Designing a minibinder against a PaaI family thioesterase

The target is a PaaI family thioesterase from Pseudomonadota, with this sequence: MSLLSKDAQIFLATGFKSAPVAKTMGLILTYDDEGNAQIAWKREPGYDHGMGDTHGGIFCTMLDSAGWFTVAAQCKKMVVTSDLHVRMLQPAKQQDLVATARMVRSGGKLAVASMELHSADGQLVATGTASFAILGDLPI

The starting binder has 64 residues: MSEEELEKFIEELAYRYARVIMKKLGLPPMTERVAKRLIEMLKEQDPEERDALIKIMIRYIERN

This is the structural model for those sequences.
């Protein structure tokens, strides 16, 4: 991994750690050896829907974050989510969750990622795809 | 470096960094808000993480 790629991950991980949404929800960002983001979340009942399991909005936030931070780090770009498509496959069953992502395609104006959400028992809870508009370079 | 000297360094660095970014983006009026956010972020980090980010910020300022 190049020095500039390492700087991108440090910059983005530091920023996410301080982000209000990450603090409020308790989201933890790490990067794997391939430069893909991993978003971890410890089960918190305060985010349950009325039937007593984790709200689908948590899935969406985690998937979007995994895709966003993967694209931003690998492209070294500031991005904004243009669209997010999620398939919710099964309930979380009150478990801790991890979202992962991979780059599908990057261009000059747009990047696409795919994402997966797994529960602590290893089950696939949701999948996602997202498009990210490229706004400019990261300030690294 | 004393804690007071470090805080002044962080504040000055954050403003310089934010000014460069906001000028490039065509958003100079946002400089103060971004700098204040950066100061808060830097103060939240442990010394090792903070120093790594500071190096990135300095290199960026020097290149731009």
């Amino acid at each position: 991994m190049s020095l500039l790629s390492k700087d991108a991950q440090i910059f983005l991980a530091t920023g996410f750690k301080s982000a209000p949404v990450a603090k409020t929800m308790g989201l933890i960002l790490t990067y794997d050896d391939e430069g893909n983001a991993q978003i971890a979340w410890k089960r918190e009942p305060g985010y349950d829907h009325g039937m007593g399991d984790t709200h689908g909005g948590i899935f969406c936030t985690m998937l979007d974050s995994a895709g966003w931070f993967t694209v931003a780090a690998q492209c070294k770009k500031m991005v904004v989510t243009s669209d997010l498509h999620v398939r919710m496959l099964q309930p979380a069953k009150q478990q801790d969750l991890v979202a992962t992502a991979r780059m599908v395609r990057s261009g000059g104006k747009l990047a696409v990622a795919s994402m997966e959400l797994h529960s602590a028992d290893g089950q696939l809870v949701a999948t996602g795809t997202a498009s990210f508009a490229i706004l400019g370079d990261l300030p690294i | 470096m004393s804690e007071e000297e470090l805080e002044k360094f962080i504040e000055e660095l954050a403003y310089r960094y934010a000014r460069v970014i906001m000028k490039k983006l065509g958003l100079p009026p946002m400089t103060e808000r971004v700098a204040k956010r950066l100061i808060e972020m830097l103060k939240e980090q442990d010394p090792e993480e903070r120093d790594a980010l500071i190096k990135i910020m300095i290199r960026y300022i020097e290149r731009n």

The site combines a mostly helical stretch of the target, from L3 to K23, with M78 on a strand and the loop residues P139 and I140 at the chain's end. All structures and binding effects described here are computed, not measured.

Binder helix 1 meets target P139, helix 2 lies against target T14, S18 and K23, and helix 3 spans both the helical stretch and the tail. Each mutant is made from and compared with the template, the best design so far, which at first is the starting binder.

What happens with Y60→F and R63→V, both in binder helix 3? The mutant ranks far lower. F60 still rests against target P139 and I140, but it lacks tyrosine's hydroxyl, and V63 cannot replace the arginine's hydrogen bond to the backbone of target I140. That lost bond is a plausible cause, though the pair does not show which swap matters.

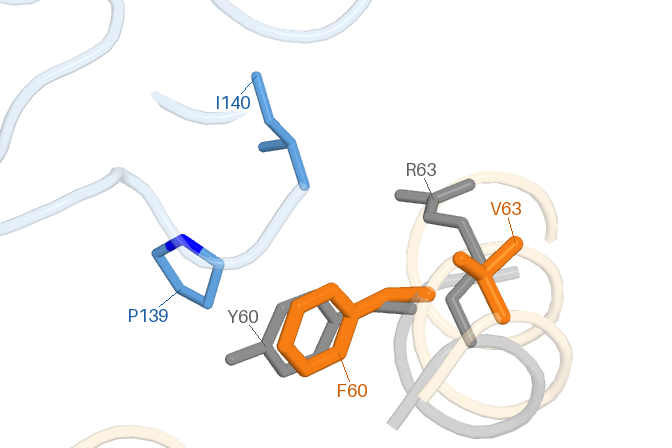
Y60→F and R63→V beside target P139 and I140, with old side chains in gray, new ones in orange and target residues in blue. Throughout, dashed lines are the polar contacts of just the one model drawn; the description keeps to bonds found in a majority of the models.

How about I21→A in helix 1 with E49→L in helix 3? This is a poorer predicted binder. A21 still reaches target P139, while L49 trades a salt bridge with target K17 for a faint touch on target I10 and T14. Binder L53 also loses target F11, although binder L25 gains contact with target M78 and G136. Either swap could be responsible.

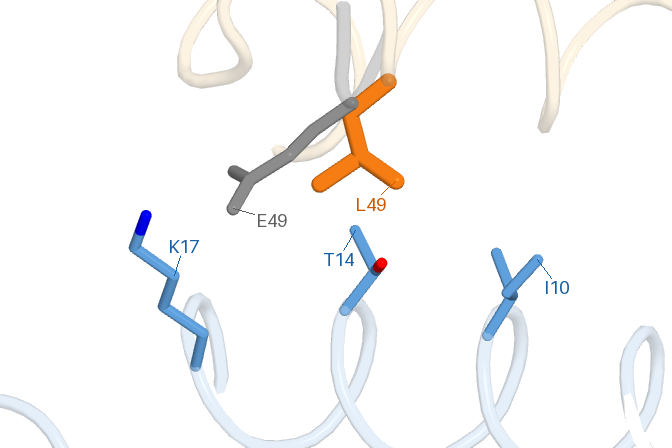
E49→L with target I10, T14 and K17.

What do you expect from Y17→F in helix 1 and M41→H in helix 2? Together they are predicted to be strongly deleterious, and the binder can no longer be placed reliably. In the template, Y17 lies against target P139 and hydrogen-bonds to its backbone, while M41 touches target T14 and S18. Phenylalanine cannot make that bond, and histidine is more polar and rigid than methionine, so both are suspects.

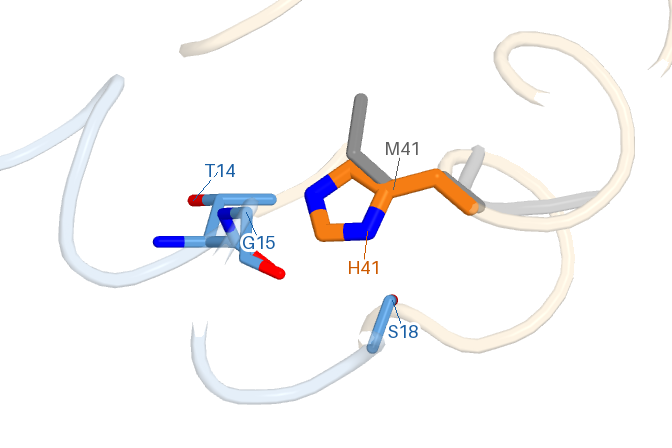
M41→H, laid onto the template's pose, with target T14, G15 and S18.

And Y60→P alone? It scores far below the template. Proline keeps contact with target P139 and I140, but it offers little surface and tends to disrupt helices. Contacts shift elsewhere: binder E49 loses its salt bridge to target K17, binder L25 gains target M78 and G136, and binder R37 gains target P20. A disturbed helix 3 may be changing how the binder sits.

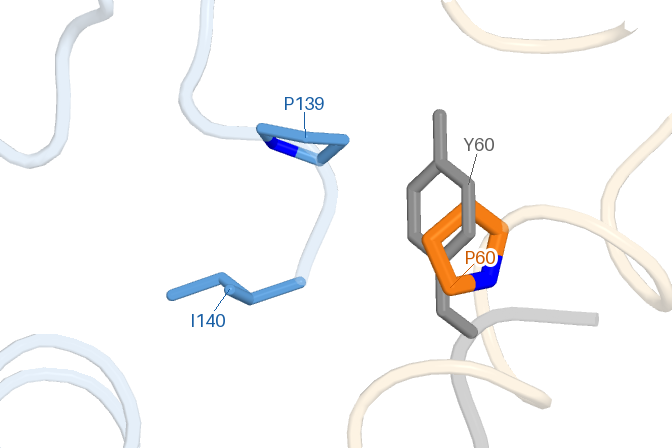
Y60→P with target P139 and I140.

Where does I21→V in helix 1 with M41→I in helix 2 land? It ranks higher. V21 keeps the contact with target P139, and I41 touches target S18, where methionine touched target T14 as well. The contacts do not explain the gain, though compact branched side chains may fit with less loss of freedom. Both swaps enter the template.

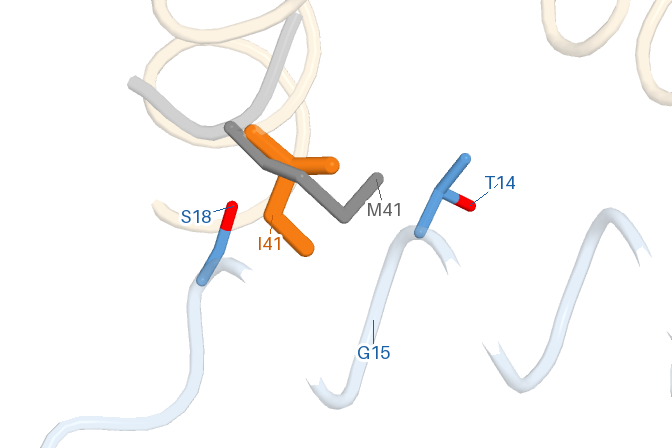
M41→I with target T14, G15 and S18.

What does R37→W do in helix 2? It is predicted to be neutral, so the template keeps arginine. R37 leans on target S18 and hydrogen-bonds to its backbone, whereas tryptophan finds no lasting partner. A hydrogen bond that the current template makes from binder Q45 to target S18 also goes. Apparently these bonds add little, perhaps because water serves as well.

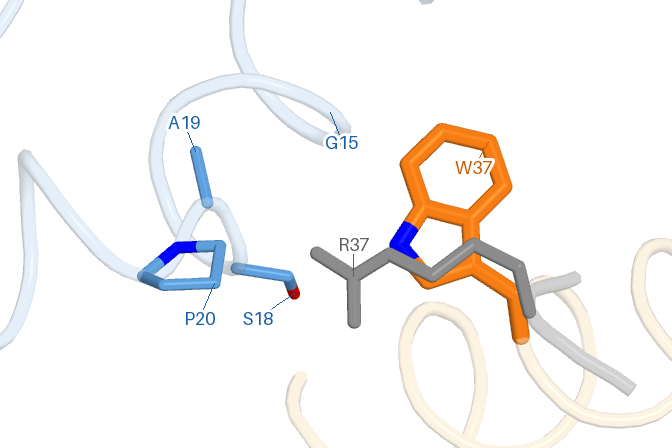
R37→W with target G15, S18, A19 and P20.

How does Y60→E fare in helix 3? It ranks far worse, with no dependable bound arrangement. Tyrosine lays a broad ring against the nonpolar side chains of target P139 and I140. Glutamate offers a charge instead, which is probably costly to bury there.

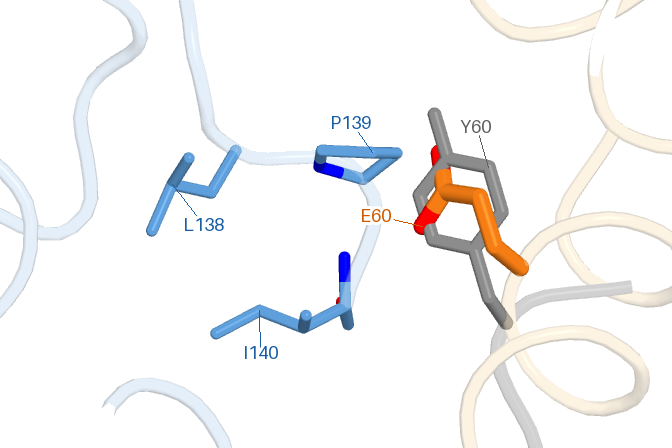
Y60→E with target L138, P139 and I140.

What about reversing a charge in helix 1 with K8→E? The mutant ranks about level with the template and is not kept. Neither side chain has a steady hold on the target, which suggests that the position faces solvent. Binder Q45 gains a hydrogen bond to the backbone of target T14, without evident benefit.

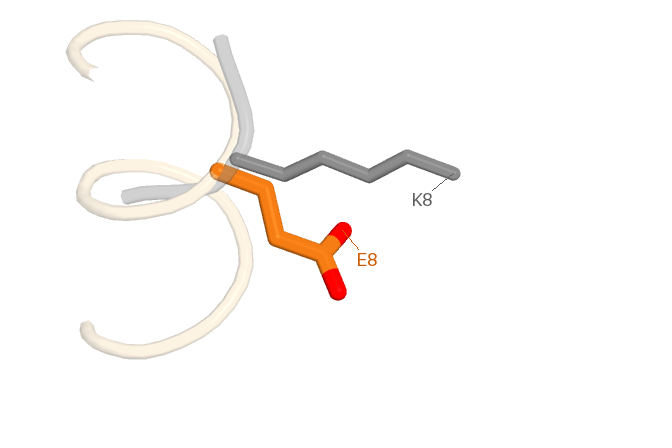
K8→E, with no target residue near enough to draw.

What follows from R37→T in helix 2? The swap is predicted to be neutral, and the template stands. Threonine gives up the arginine's contacts with target S18, and binder Q45 loses its bond to the same residue. With both a large and a small replacement tolerated, R37 appears dispensable on its own.

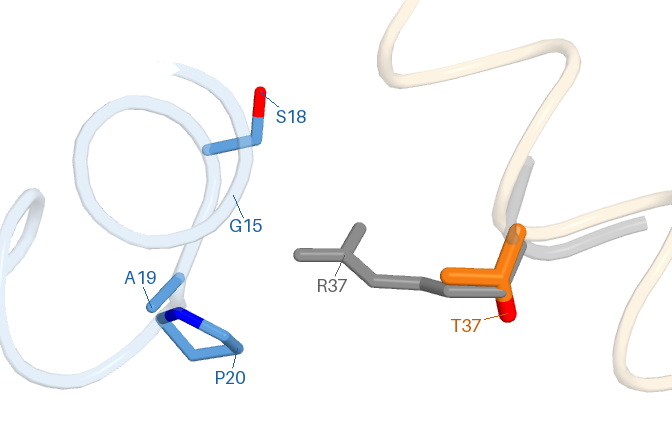
R37→T with target G15, S18, A19 and P20.

What if R37→W comes with E44→F, further along helix 2? This pair ranks lower. W37 now touches target G15, but F44 loses the glutamate's hydrogen bond to target S18 and salt bridge with target K23, gaining nothing steady. The bond from binder Q45 to target S18 goes too. Since R37→W alone is neutral, the likely cost is E44→F, which cannot satisfy these polar partners.

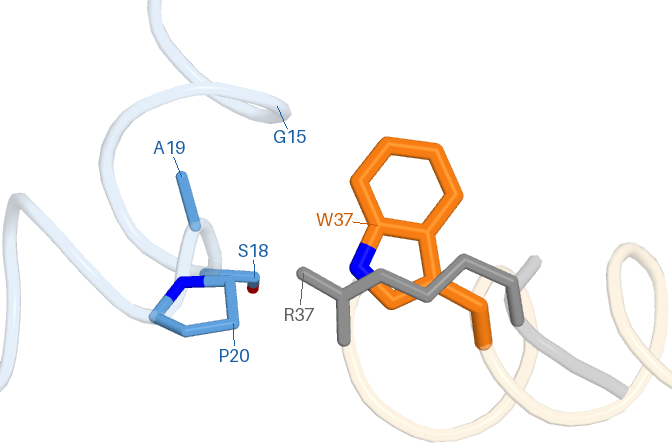
R37→W in the double mutant, with target G15, S18, A19 and P20.

Which way does E49→K in helix 3 go? It makes a much poorer predicted binder, whose position on the target is uncertain. The glutamate pairs with target K17, so lysine would bring two long, positively charged side chains together. Repulsion is a reasonable inference.

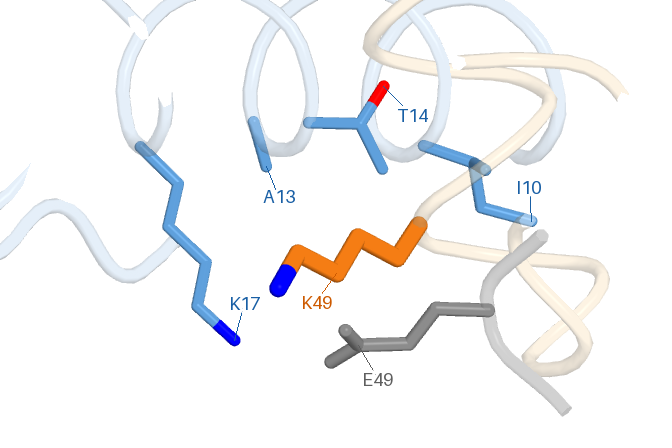
E49→K, laid onto the template's pose, with target I10, A13, T14 and K17.

What comes of I56→E with Y60→D, both in helix 3? The mutant scores far below the template, and no convincing complex emerges. I56 normally nestles among target D7, I10 and I140, with Y60 alongside on the target's tail. The swaps put acids on this largely nonpolar patch, one near the negative target D7. Both probably hurt, though their shares are unknown.

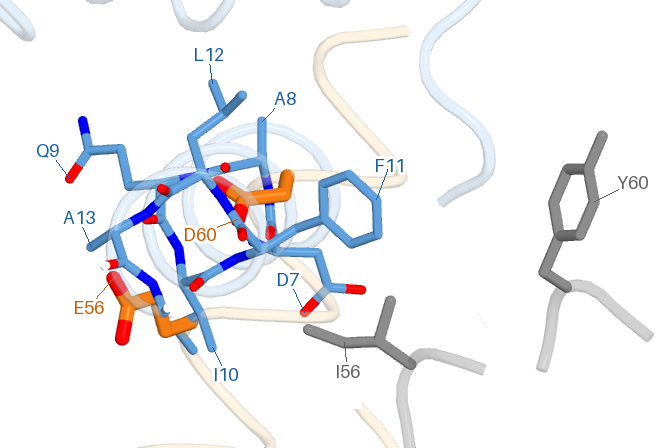
I56→E and Y60→D, laid onto the template's pose, with target residues D7 through T14.

How does L25→F in helix 1 compare? It ranks about the same and is not carried forward. Leucine only grazes target M78, while phenylalanine settles against it. Aromatic rings often pair well with methionine, but this contact may be too peripheral to count.

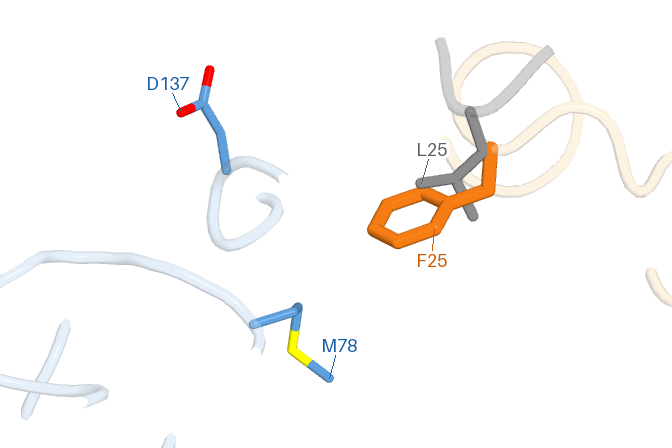
L25→F with target M78 and D137.

What would you guess for E44→V in helix 2 with Y60→L in helix 3? The pair is predicted to be highly deleterious, leaving the binding mode unresolved. Valine cannot make the glutamate's polar links to target S18 and K23, and leucine lacks the flat ring that covers target P139 and I140. Earlier mutants suggest that both losses could contribute.

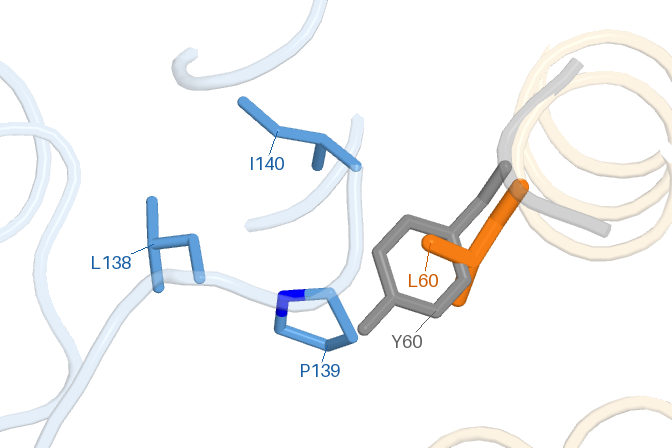
Y60→L with target L138, P139 and I140.

And E49→A in helix 3? It ranks far higher and becomes the template. Alanine gives up the salt bridge with target K17 and only brushes target T14, while binder Q45 gains a hydrogen bond to that threonine's backbone. The same bond appears with the neutral K8→E, so it is unlikely to be the whole explanation. Perhaps a small, uncharged residue lets the helices settle together without crowding or stripping water from a charge. That would fit the result with lysine and, less directly, the double mutant with leucine.

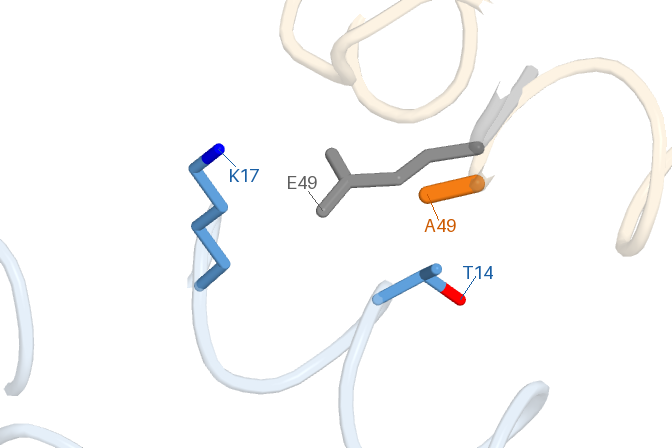
E49→A with target T14 and K17.

What do F9→Y and E11→I do in helix 1? They are predicted to be neutral, and the template is unchanged. Neither position engages the target steadily, before or after. Binder I41 picks up a contact with target G15, to no clear effect.

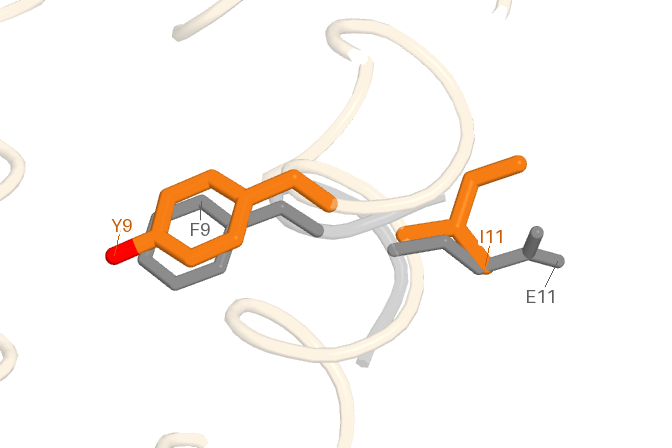
F9→Y and E11→I, with no target residue near enough to draw.

The best design overall carries I21→V, M41→I and E49→A. It ranks far above the start, and its interface is predicted with confidence. Its sequence is: MSEEELEKFIEELAYRYARVVMKKLGLPPMTERVAKRLIEILKEQDPEARDALIKIMIRYIERN

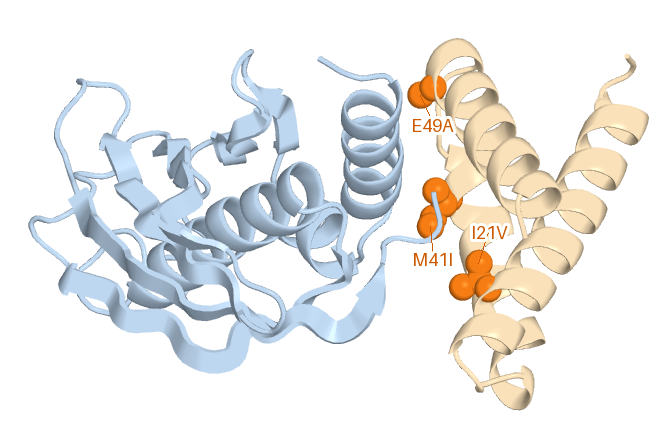
The whole final complex, with the target in pale blue, the binder in pale orange and side chains that differ from the start as orange spheres.

So what does this target want from a binder? The predictions favor enclosing target P139 and I140 with nonpolar side chains while hydrogen-bonding to their backbone. Binder Y17, V21, I56, Y60 and R63 do this work. The case is strongest for tyrosine at 60, since every mutant that replaces it ranks far lower. The other positions change only in pairs, so their individual importance is less certain.

Along the target's helical stretch, the predictions favor a small alanine at binder 49, isoleucine at 41 together with valine at 21, and glutamate at 44 to meet target S18 and K23. The best design also sets binder L53 against target F11 and T14, and has salt bridges from binder R59 to target D7 and binder E40 to target K23, though no swap tests these. Binder positions 8, 9, 11, 25 and 37 tolerate the swaps tried but gain nothing from them. The predictions disfavor proline at binder 60, acids facing the target's nonpolar tail, nonpolar replacements at binder 44 and lysine opposite target K17.